The target is a DUF4174 domain-containing protein from Roseibacillus persicicus.

Target sequence: MKALFASLLAMTLTLPANPLKNYQWKNRILLIHPSADQAQKEALRQLLKKEKESLANRDLVIINLSKTALDWPQVISMPGEKREELREKFALSPEGSTFILIGKDGGEKARQSDTLNLQELFTRIDGMPMRKAEMKVAK

Starting minibinder: MDSEAVRQVKQLMREFKEALENAKTKEQIDEAKKKHQKATDKVIAENPDEAEELEAILNQLDYPGFVVSQ

This is the structural model for those sequences.
């Protein structure tokens, strides 16, 4: 009993306080708060599937911030409490859809409403100093 | 007028950008990121009353076309 309690406490103490911290300096993050409209959600799902390699090439991970969980292969699952905390931090409207690009340094770099334009985000990423360095050394 | 902490992070940003421009390997990029993160975390920890301002300045570094102001 006491050993089990000590193990649970140790596991609790090792969990990150900021869920985005573990991605900093490793990944760029696309925060998504998609429309509740099923046709628009399906279009988004297909877009993310189609662009899987382009996203991976830029170290982009995708995190859903909406109240409704998404069970999509490209989307990282996050507990509802953490999703709510992040919605407040980024001042997300409960209506409509919003997409936010977080750089490897942890800063917000772009925000789009309604429809996601991944090519615009890719163009912005490809102009960043860290991305330019990454592309240079990949050759 | 910039505080000492603000001047420190601006200098660290210049050094990081130069390290990125000179990097020839992924390992050199990763080393530059680790050095930058450690140094900037220290400045923020030493100046908690300026942390929000320091973070806002630091977040400007990785924008397209960004140049560190003198």
């Amino acid at each position: 009993m006491k050993a089990l309690f000590a193990s649970l406490l140790a596991m609790t103490l090792t969990l990150p306080a900021n869920p985005l911290k573990n991605y900093q300096w490793k990944n760029r993050i696309l925060l998504i708060h998609p429309s509740a409209d099923q046709a628009q959600k399906e279009a988004l799902r297909q877009l993310l599937k189609k662009e899987k390699e382009s996203l991976a090439n830029r170290d982009l991970v995708i995190i859903n911030l909406s109240k409704t969980a998404l069970d999509w292969p490209q989307v990282i699952s996050m507990p509802g409490e953490k999703r709510e905390e992040l919605r407040e931090k980024f001042a997300l409207s409960p209506e409509g859809s919003t997409f936010i690009l977080i750089g490897k340094d942890g800063g917000e770099k772009a925000r789009q409403s309604d429809t996601l334009n991944l090519q615009e985000l890719f163009t912005r990423i490809d102009g960043m100093p860290m991305r330019k360095a990454e592309m240079k050394v990949a050759k | 007028m910039d505080s000492e902490a603000v001047r420190q992070v601006k200098q660290l940003m210049r050094e990081f950008k130069e390290a990125l421009e000179n990097a020839k390997t992924k390992e050199q990029i990763d080393e530059a990121k680790k050095k930058h993160q450690k140094a900037t975390d220290k400045v923020i920890a030493e100046n908690p009353d300026e942390a929000e301002e320091l973070e806002a300045i630091l977040n400007q570094l990785d924008y397209p076309g960004f140049v560190v102001s003198q």

All structures and effects described here are computed predictions, not measurements.

Step 1 mutates the binder's third helix, L61->F, and is predicted to improve binding. The leucine only grazes target P129, whereas the phenylalanine's backbone hydrogen bonds to target D105. Binder D62 also engages D105 and binder D41 forms a salt bridge with target K21, although binder L20 loses touch with P129. Since the new bonds do not involve the ring, the larger side chain may help by changing how the helix end sits. This design becomes the incumbent, the best so far and the base for further mutations.

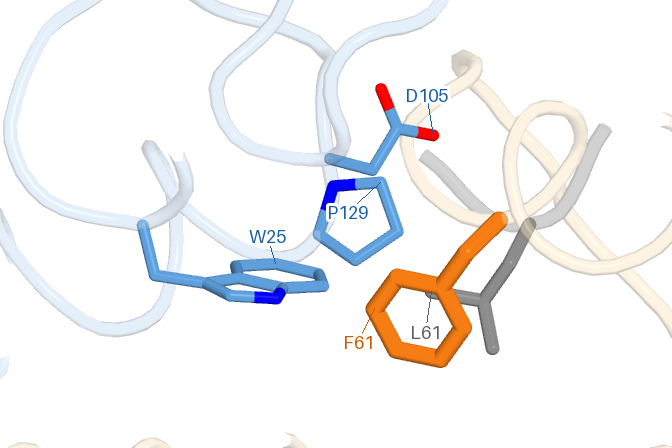
L61->F near target W25, D105 and P129, with the old side chain in gray, the new one in orange and target residues in blue. These views use one predicted model apiece and draw its polar contacts as dashes; a bond that most other predictions lack is treated as absent in the text.

Step 2, I29->L in the second helix. Predicted effect: favorable for binding. The isoleucine rests against target A133 and V137, and the leucine keeps both while adding E134. Moving the branch point one carbon outward plausibly lets the same hydrophobic volume fit the target's helix better. L29 joins F61 in the incumbent.

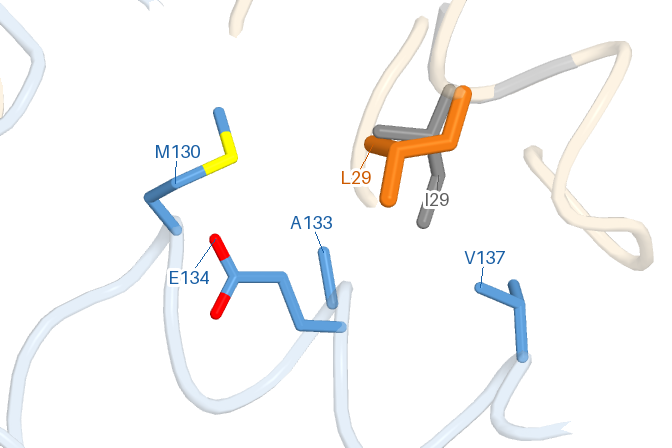
I29->L beside target M130, A133, E134 and V137.

Step 3 pairs E21->D with K24->F, which is expected to leave complex formation unaffected. Binder position 21, in the first helix, hydrogen bonds to target K136 through its backbone, so a shorter acid serves equally well. In the following loop, K24 skims target V137, while F24 leans on K136. The added aromatic contact brings no evident gain, and the incumbent stays.

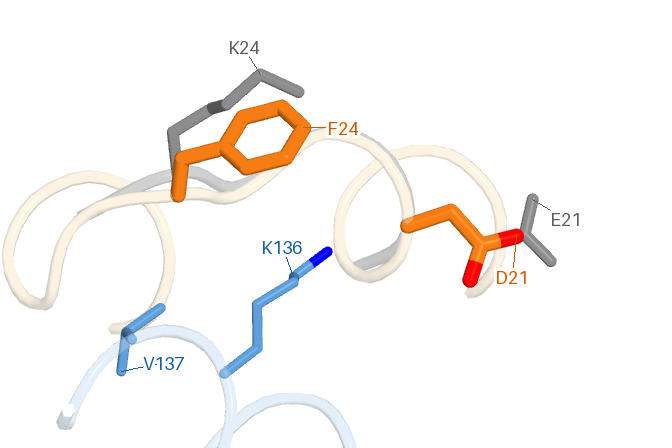
E21->D and K24->F with target K136 and V137.

Step 4 combines N59->Q and Y63->D, a variant that is predicted to bind more tightly than the incumbent. In the third helix, Q59 keeps the asparagine's contact with target G107 and its backbone bond to K109, and also reaches G106. In the loop beyond, Y63 lies against target K109 and bonds to the backbone of E108; D63 trades these for a salt bridge with K109. Binder P64 gains contact with target M128, and binder K33 loses a bond to the backbone of target W25.

The new charge pair may outweigh D63's closeness to the similarly charged target D105, but this step cannot separate the two mutations. Both are carried forward.

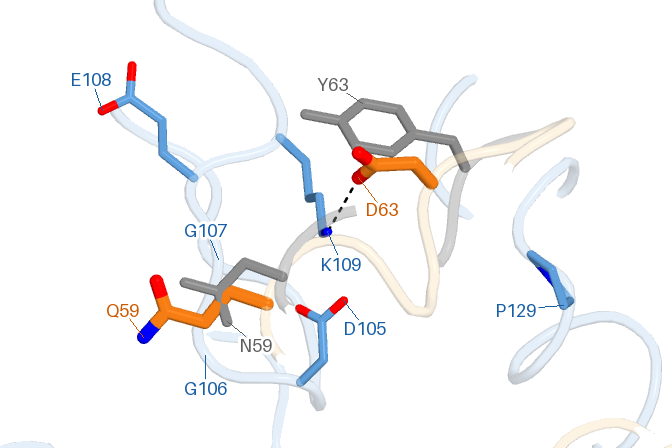
N59->Q and Y63->D with target D105, G106, G107, E108 and K109.

Step 5 tries F16->M in the first helix, which is not expected to move binding. The phenylalanine touches target W25 and M130, and the methionine retains only W25. A flexible hydrophobic chain appears to be an adequate substitute for the ring, but without a gain the incumbent keeps F16.

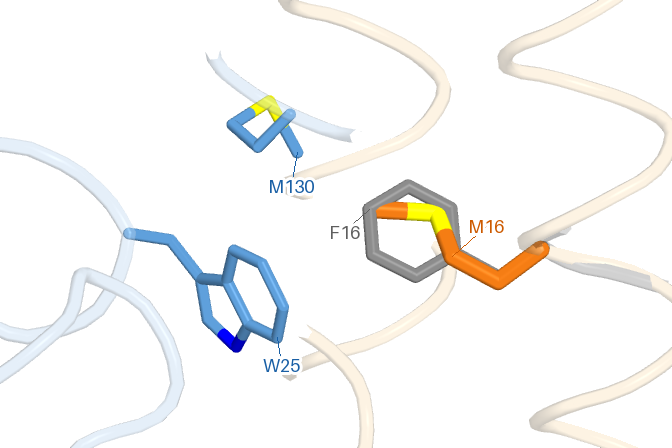
F16->M next to target W25 and M130.

Step 6, K26->E in the second helix. Predicted effect: neutral for binding. Both side chains make only glancing contact with target V137. Neither has a charged partner on the target, which probably explains why reversing the charge matters so little. K26 stays.

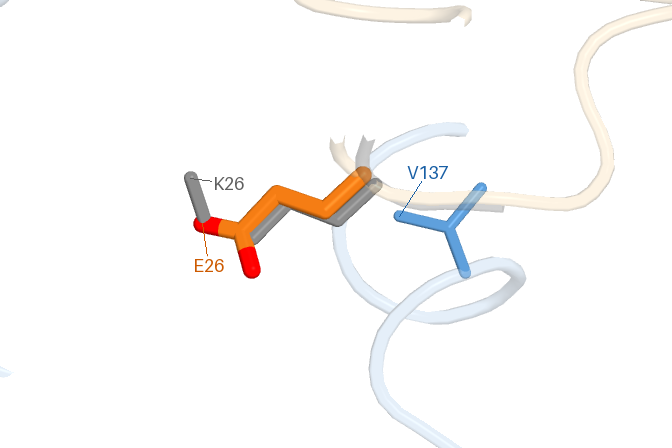
K26->E near target V137.

Step 7, L20->A in the first helix, has no computed effect on complex formation. The leucine nestles among target P129, M130 and A133, with a backbone bond to K136, while the alanine scarcely reaches M130 and A133. Binder A23 also loses its bond to K136. A new salt bridge between binder K33 and target E134 may compensate, or the leucine may contribute less than its contacts suggest. The incumbent is unchanged.

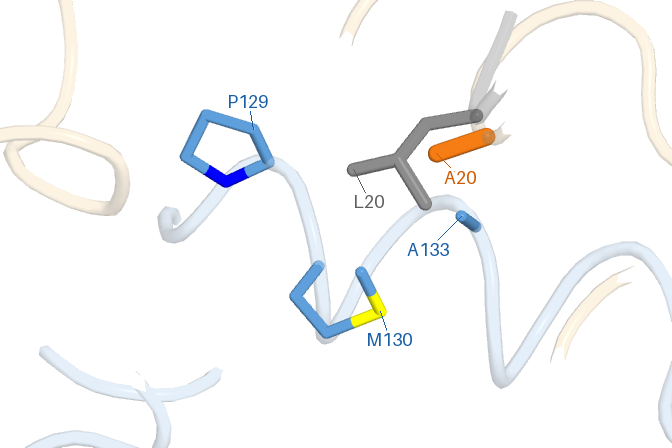
L20->A facing target P129, M130 and A133.

Step 8 makes K33->Q in the second helix, and the variant is expected to bind about as tightly as the incumbent. The lysine lies along target W25 and M130, with its positive charge close to target K104. Glutamine removes that like-charge pairing and keeps M130, exchanging the packing against W25 for a hydrogen bond to its backbone. Binder E55 picks up target K21 and Q24, binder L58 meets W25, and binder P64 leaves M128. These changes seem to balance, and K33 stays.

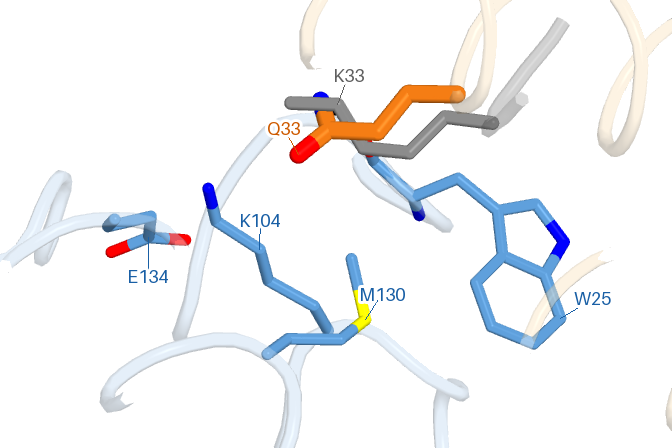
K33->Q among target W25, K104, M130 and E134.

Step 9 introduces A23->M in the loop after the first helix, with no predicted change in binding. Either residue bonds to target K136 through its backbone, which needs no particular large side chain. Binder K33 regains its bond to the backbone of target W25, to no apparent benefit. The mutation is not kept.

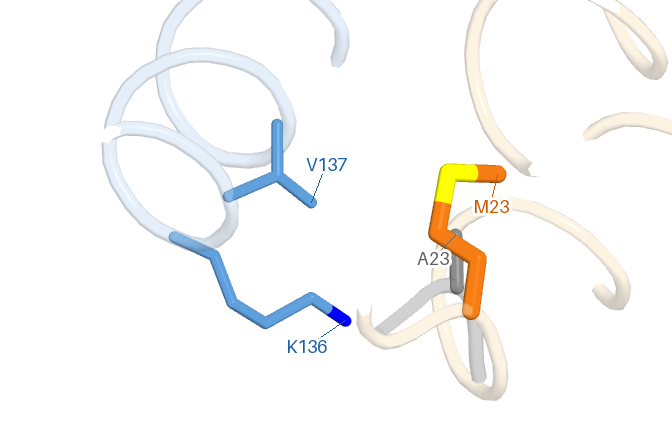
A23->M near target K136 and V137.

Step 10, F16->Y with T25->I. Predicted effect: neutral for binding. Tyrosine covers target W25 and M130 as phenylalanine does, so there seems to be room for a hydroxyl. Binder loop position 25 only brushes target V137, whether polar or hydrophobic. The E55 and L58 contacts of step 8 return, while binder K33 and P64 lose target M130 and M128, respectively. The incumbent holds.

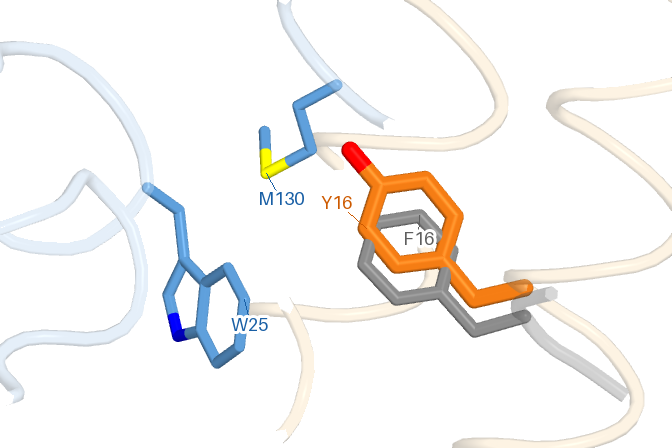
F16->Y with target W25 and M130.

Step 11 couples A23->M with the reversion Q59->N, and is predicted to leave complex formation as it is. This time binder M23 reaches target A133 and V137, while N59 gives up target G106 but keeps G107 and the backbone bond to K109. Because A23->M is also neutral alone, undoing Q59 appears to cost little, which points to Y63->D as the main source of the gain in step 4. Neither mutation is adopted.

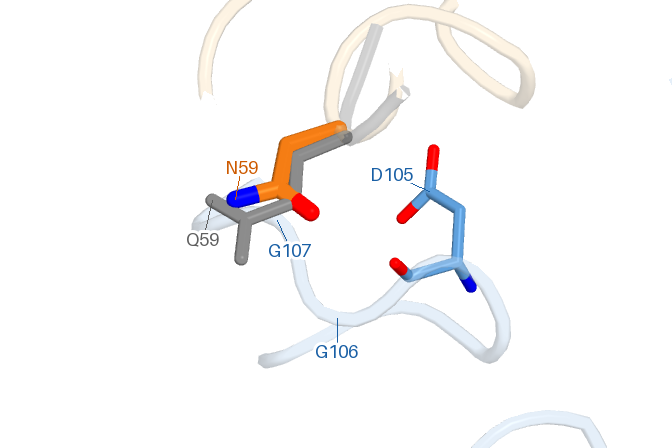
Q59->N beside target D105, G106 and G107.

Step 12 is L20->I, which taken alone roughly matches the incumbent's predicted affinity. The isoleucine occupies the same hydrophobic patch of target P129, M130 and A133, although the backbone bonds from binder positions 20 and 23 to target K136 disappear. Unlike position 29, this site seems indifferent to where the side chain branches. L20 remains.

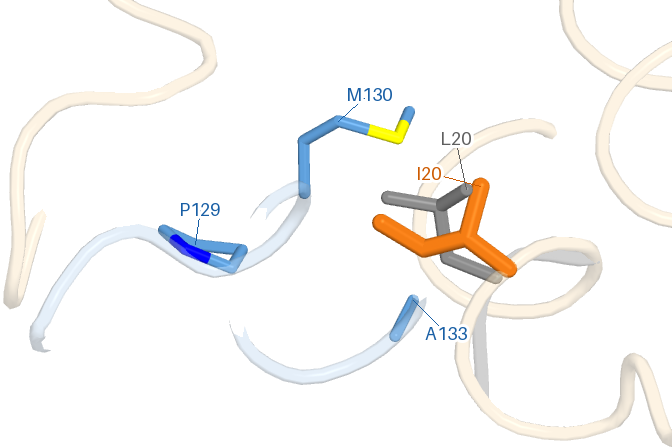
L20->I against target P129, M130 and A133.

Step 13 tests K26->N and is predicted to leave binding where it is. Asparagine, like the lysine, hardly meets target V137. Positive, negative and uncharged residues now fare alike here, as fits a position on the rim of the interface. The incumbent stands.

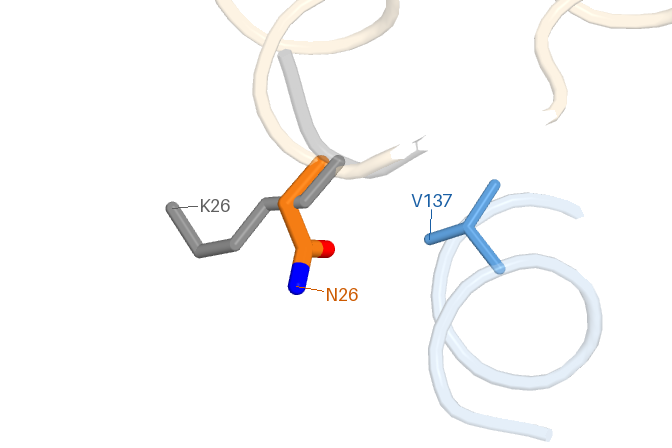
K26->N near target V137.

Step 14, A23->G. Predicted effect: neutral for binding. The glycine lacks the alanine's backbone bond to target K136 and merely skims V137, and binder L20 loses its K136 bond too. Binder L29 shifts from target E134 to V137, binder K33 comes off target W25, and binder E55 engages target K21 and Q24. A more flexible loop may allow this rearrangement, and the affected K136 bonds look dispensable. A23 stays.

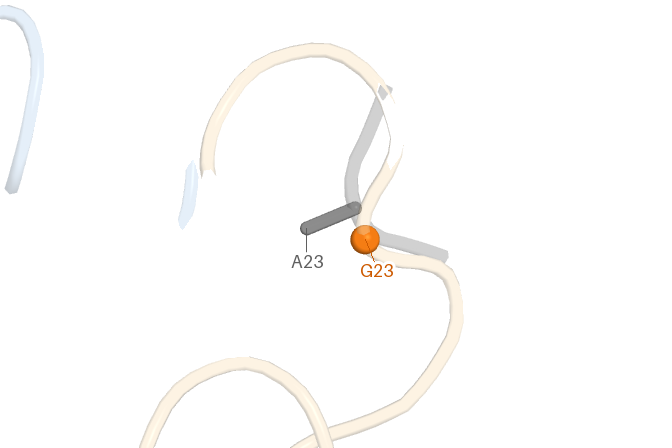
A23->G, with no target residue close enough to be drawn.

Step 15 brings K33->R and H36->N into the second helix, with no expected effect on complex formation. Arginine keeps the lysine's contact with target W25, but loses both M130 and the closeness to K104. The smaller asparagine gives up most of the histidine's contact with W25. Meanwhile binder E55 reaches target N18, K21 and Q24, possibly offsetting the lost packing. The incumbent is retained.

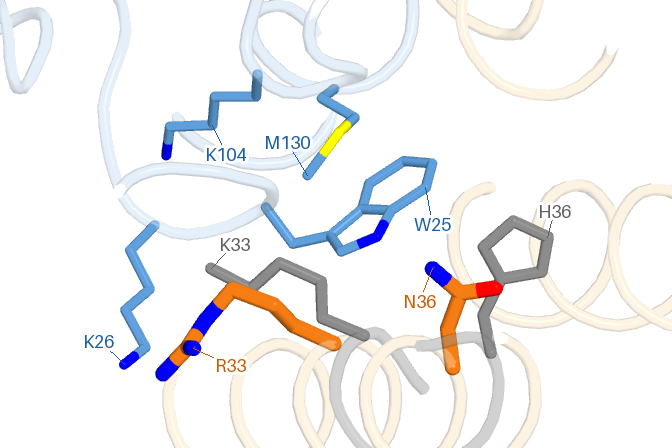
K33->R and H36->N around target W25, K26, K104 and M130.

Step 16 combines E21->Q and Q60->R, and the variant is predicted to bind about as tightly as the incumbent. Binder position 21 keeps its backbone bond to target K136 without the negative charge. Position 60, in the third helix, stays at the fringe of target D105 and K109, and the arginine forms no salt bridge with D105. Neither mutation goes forward.

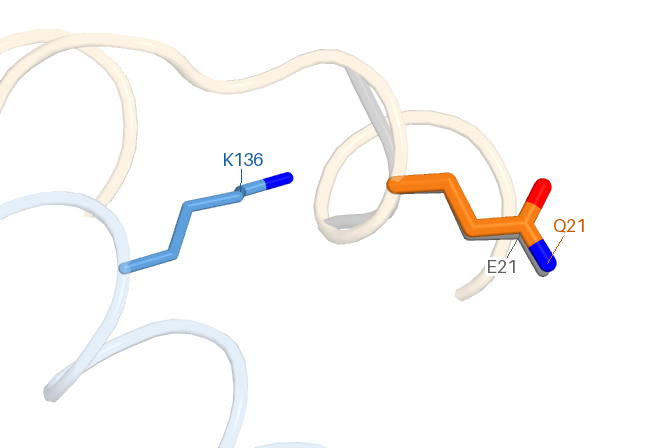
E21->Q next to target K136.

Step 17 removes a side chain with Q59->G and is not predicted to shift binding. The contacts with target G106 and G107 vanish, as does binder L20's bond to target K136, but the backbone bond from position 59 to target K109 survives. With glutamine, asparagine and glycine all tolerated, this position probably contributes mainly through its backbone. Q59 stays.

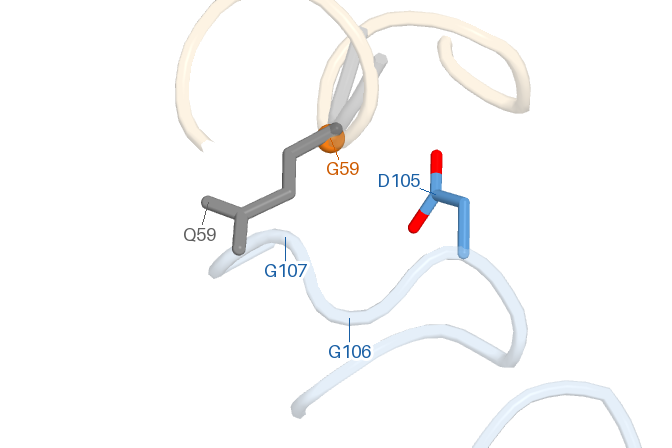
Q59->G beside target D105, G106 and G107.

Step 18, K26->P. Predicted effect: neutral for binding. The proline ring settles against target V137, which the lysine only grazes. Proline is often tolerated at the start of a helix, where this residue sits, but the closer contact earns nothing discernible. The incumbent keeps K26.

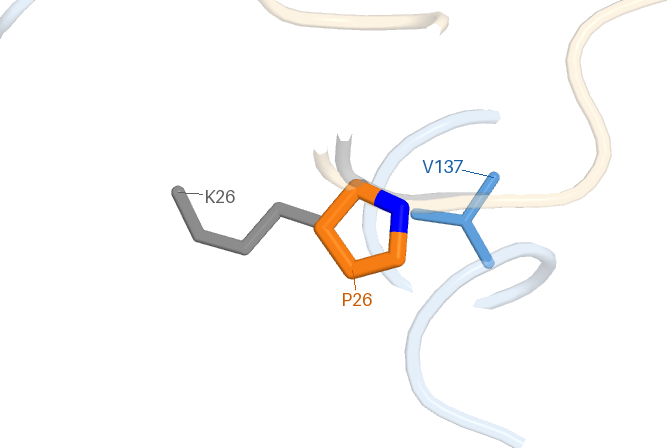
K26->P against target V137.

Step 19 pairs L20->W with L58->W, which is predicted to disfavor complex formation by a wide margin. Binder W20 keeps target M130 and A133, adds E134 and bonds to the backbone of M130, but loses the leucine's contacts with P129 and K136. In the third helix, L58 just skirts target D105, whereas W58 presses against target Q24 and W25. Around them, binder A23 loses target K136, L29 moves from A133 to V137, and F61 replaces K33 against M130.

Two bulky rings may push the binder out of its better fit, despite the new contacts. Smaller or equal-sized residues are tolerated at position 20, which is consistent with crowding, but neither tryptophan is tried alone, so either could be responsible. Both are discarded.

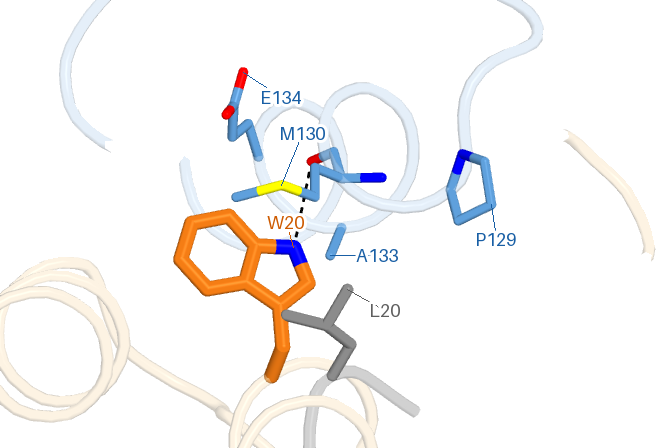
L20->W with target P129, M130, A133 and E134.

The best design is the incumbent from step 4, carrying I29->L, N59->Q, L61->F and Y63->D. It is predicted to bind far better than the starting design, with a confidently modelled interface.

Final sequence: MDSEAVRQVKQLMREFKEALENAKTKEQLDEAKKKHQKATDKVIAENPDEAEELEAILQQFDDPGFVVSQ

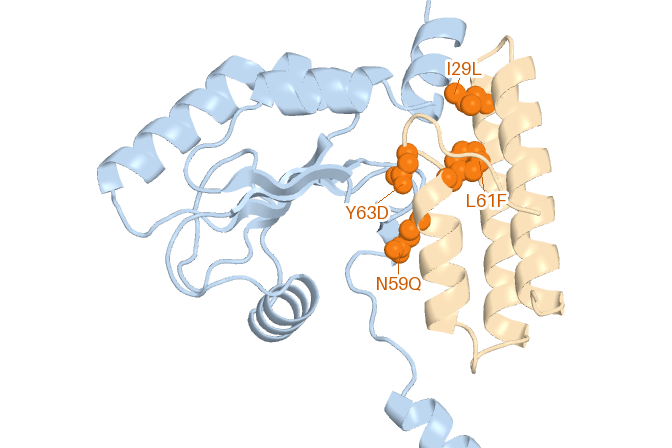
The final complex, with the target in pale blue, the binder in pale orange and the side chains that differ from the start as orange spheres.

For this target, the predictions favor hydrophobic cover over W25 and the helix bearing M130, A133 and E134. On the binder, that means leucine at 29 and phenylalanine at 61, whose final pose meets W25. Position 16 accepts aromatic residues or methionine, and position 20 a small or medium aliphatic residue. Binder K33, H36 and Q37 also line W25, though the substitutions tried at 33 and 36 are tolerated.

The favored polar arrangement has an acid at binder position 63 facing target K109, D62 bonding to target D105 and M130, and D41 pairing with target K21. Binder positions 59 and 61 add backbone bonds to K109 and D105, and P64 rests on target G127 and M128. D41, D62 and P64 are never mutated, so their importance is inferred from contacts alone.

Binder positions 21, 23 to 26, 59 and 60 show little side-chain preference among the residues tried, and extra contact near target K136 and V137 from the loop or position 26 brings no predicted gain. The combination to avoid is tryptophan at both 20 and 58.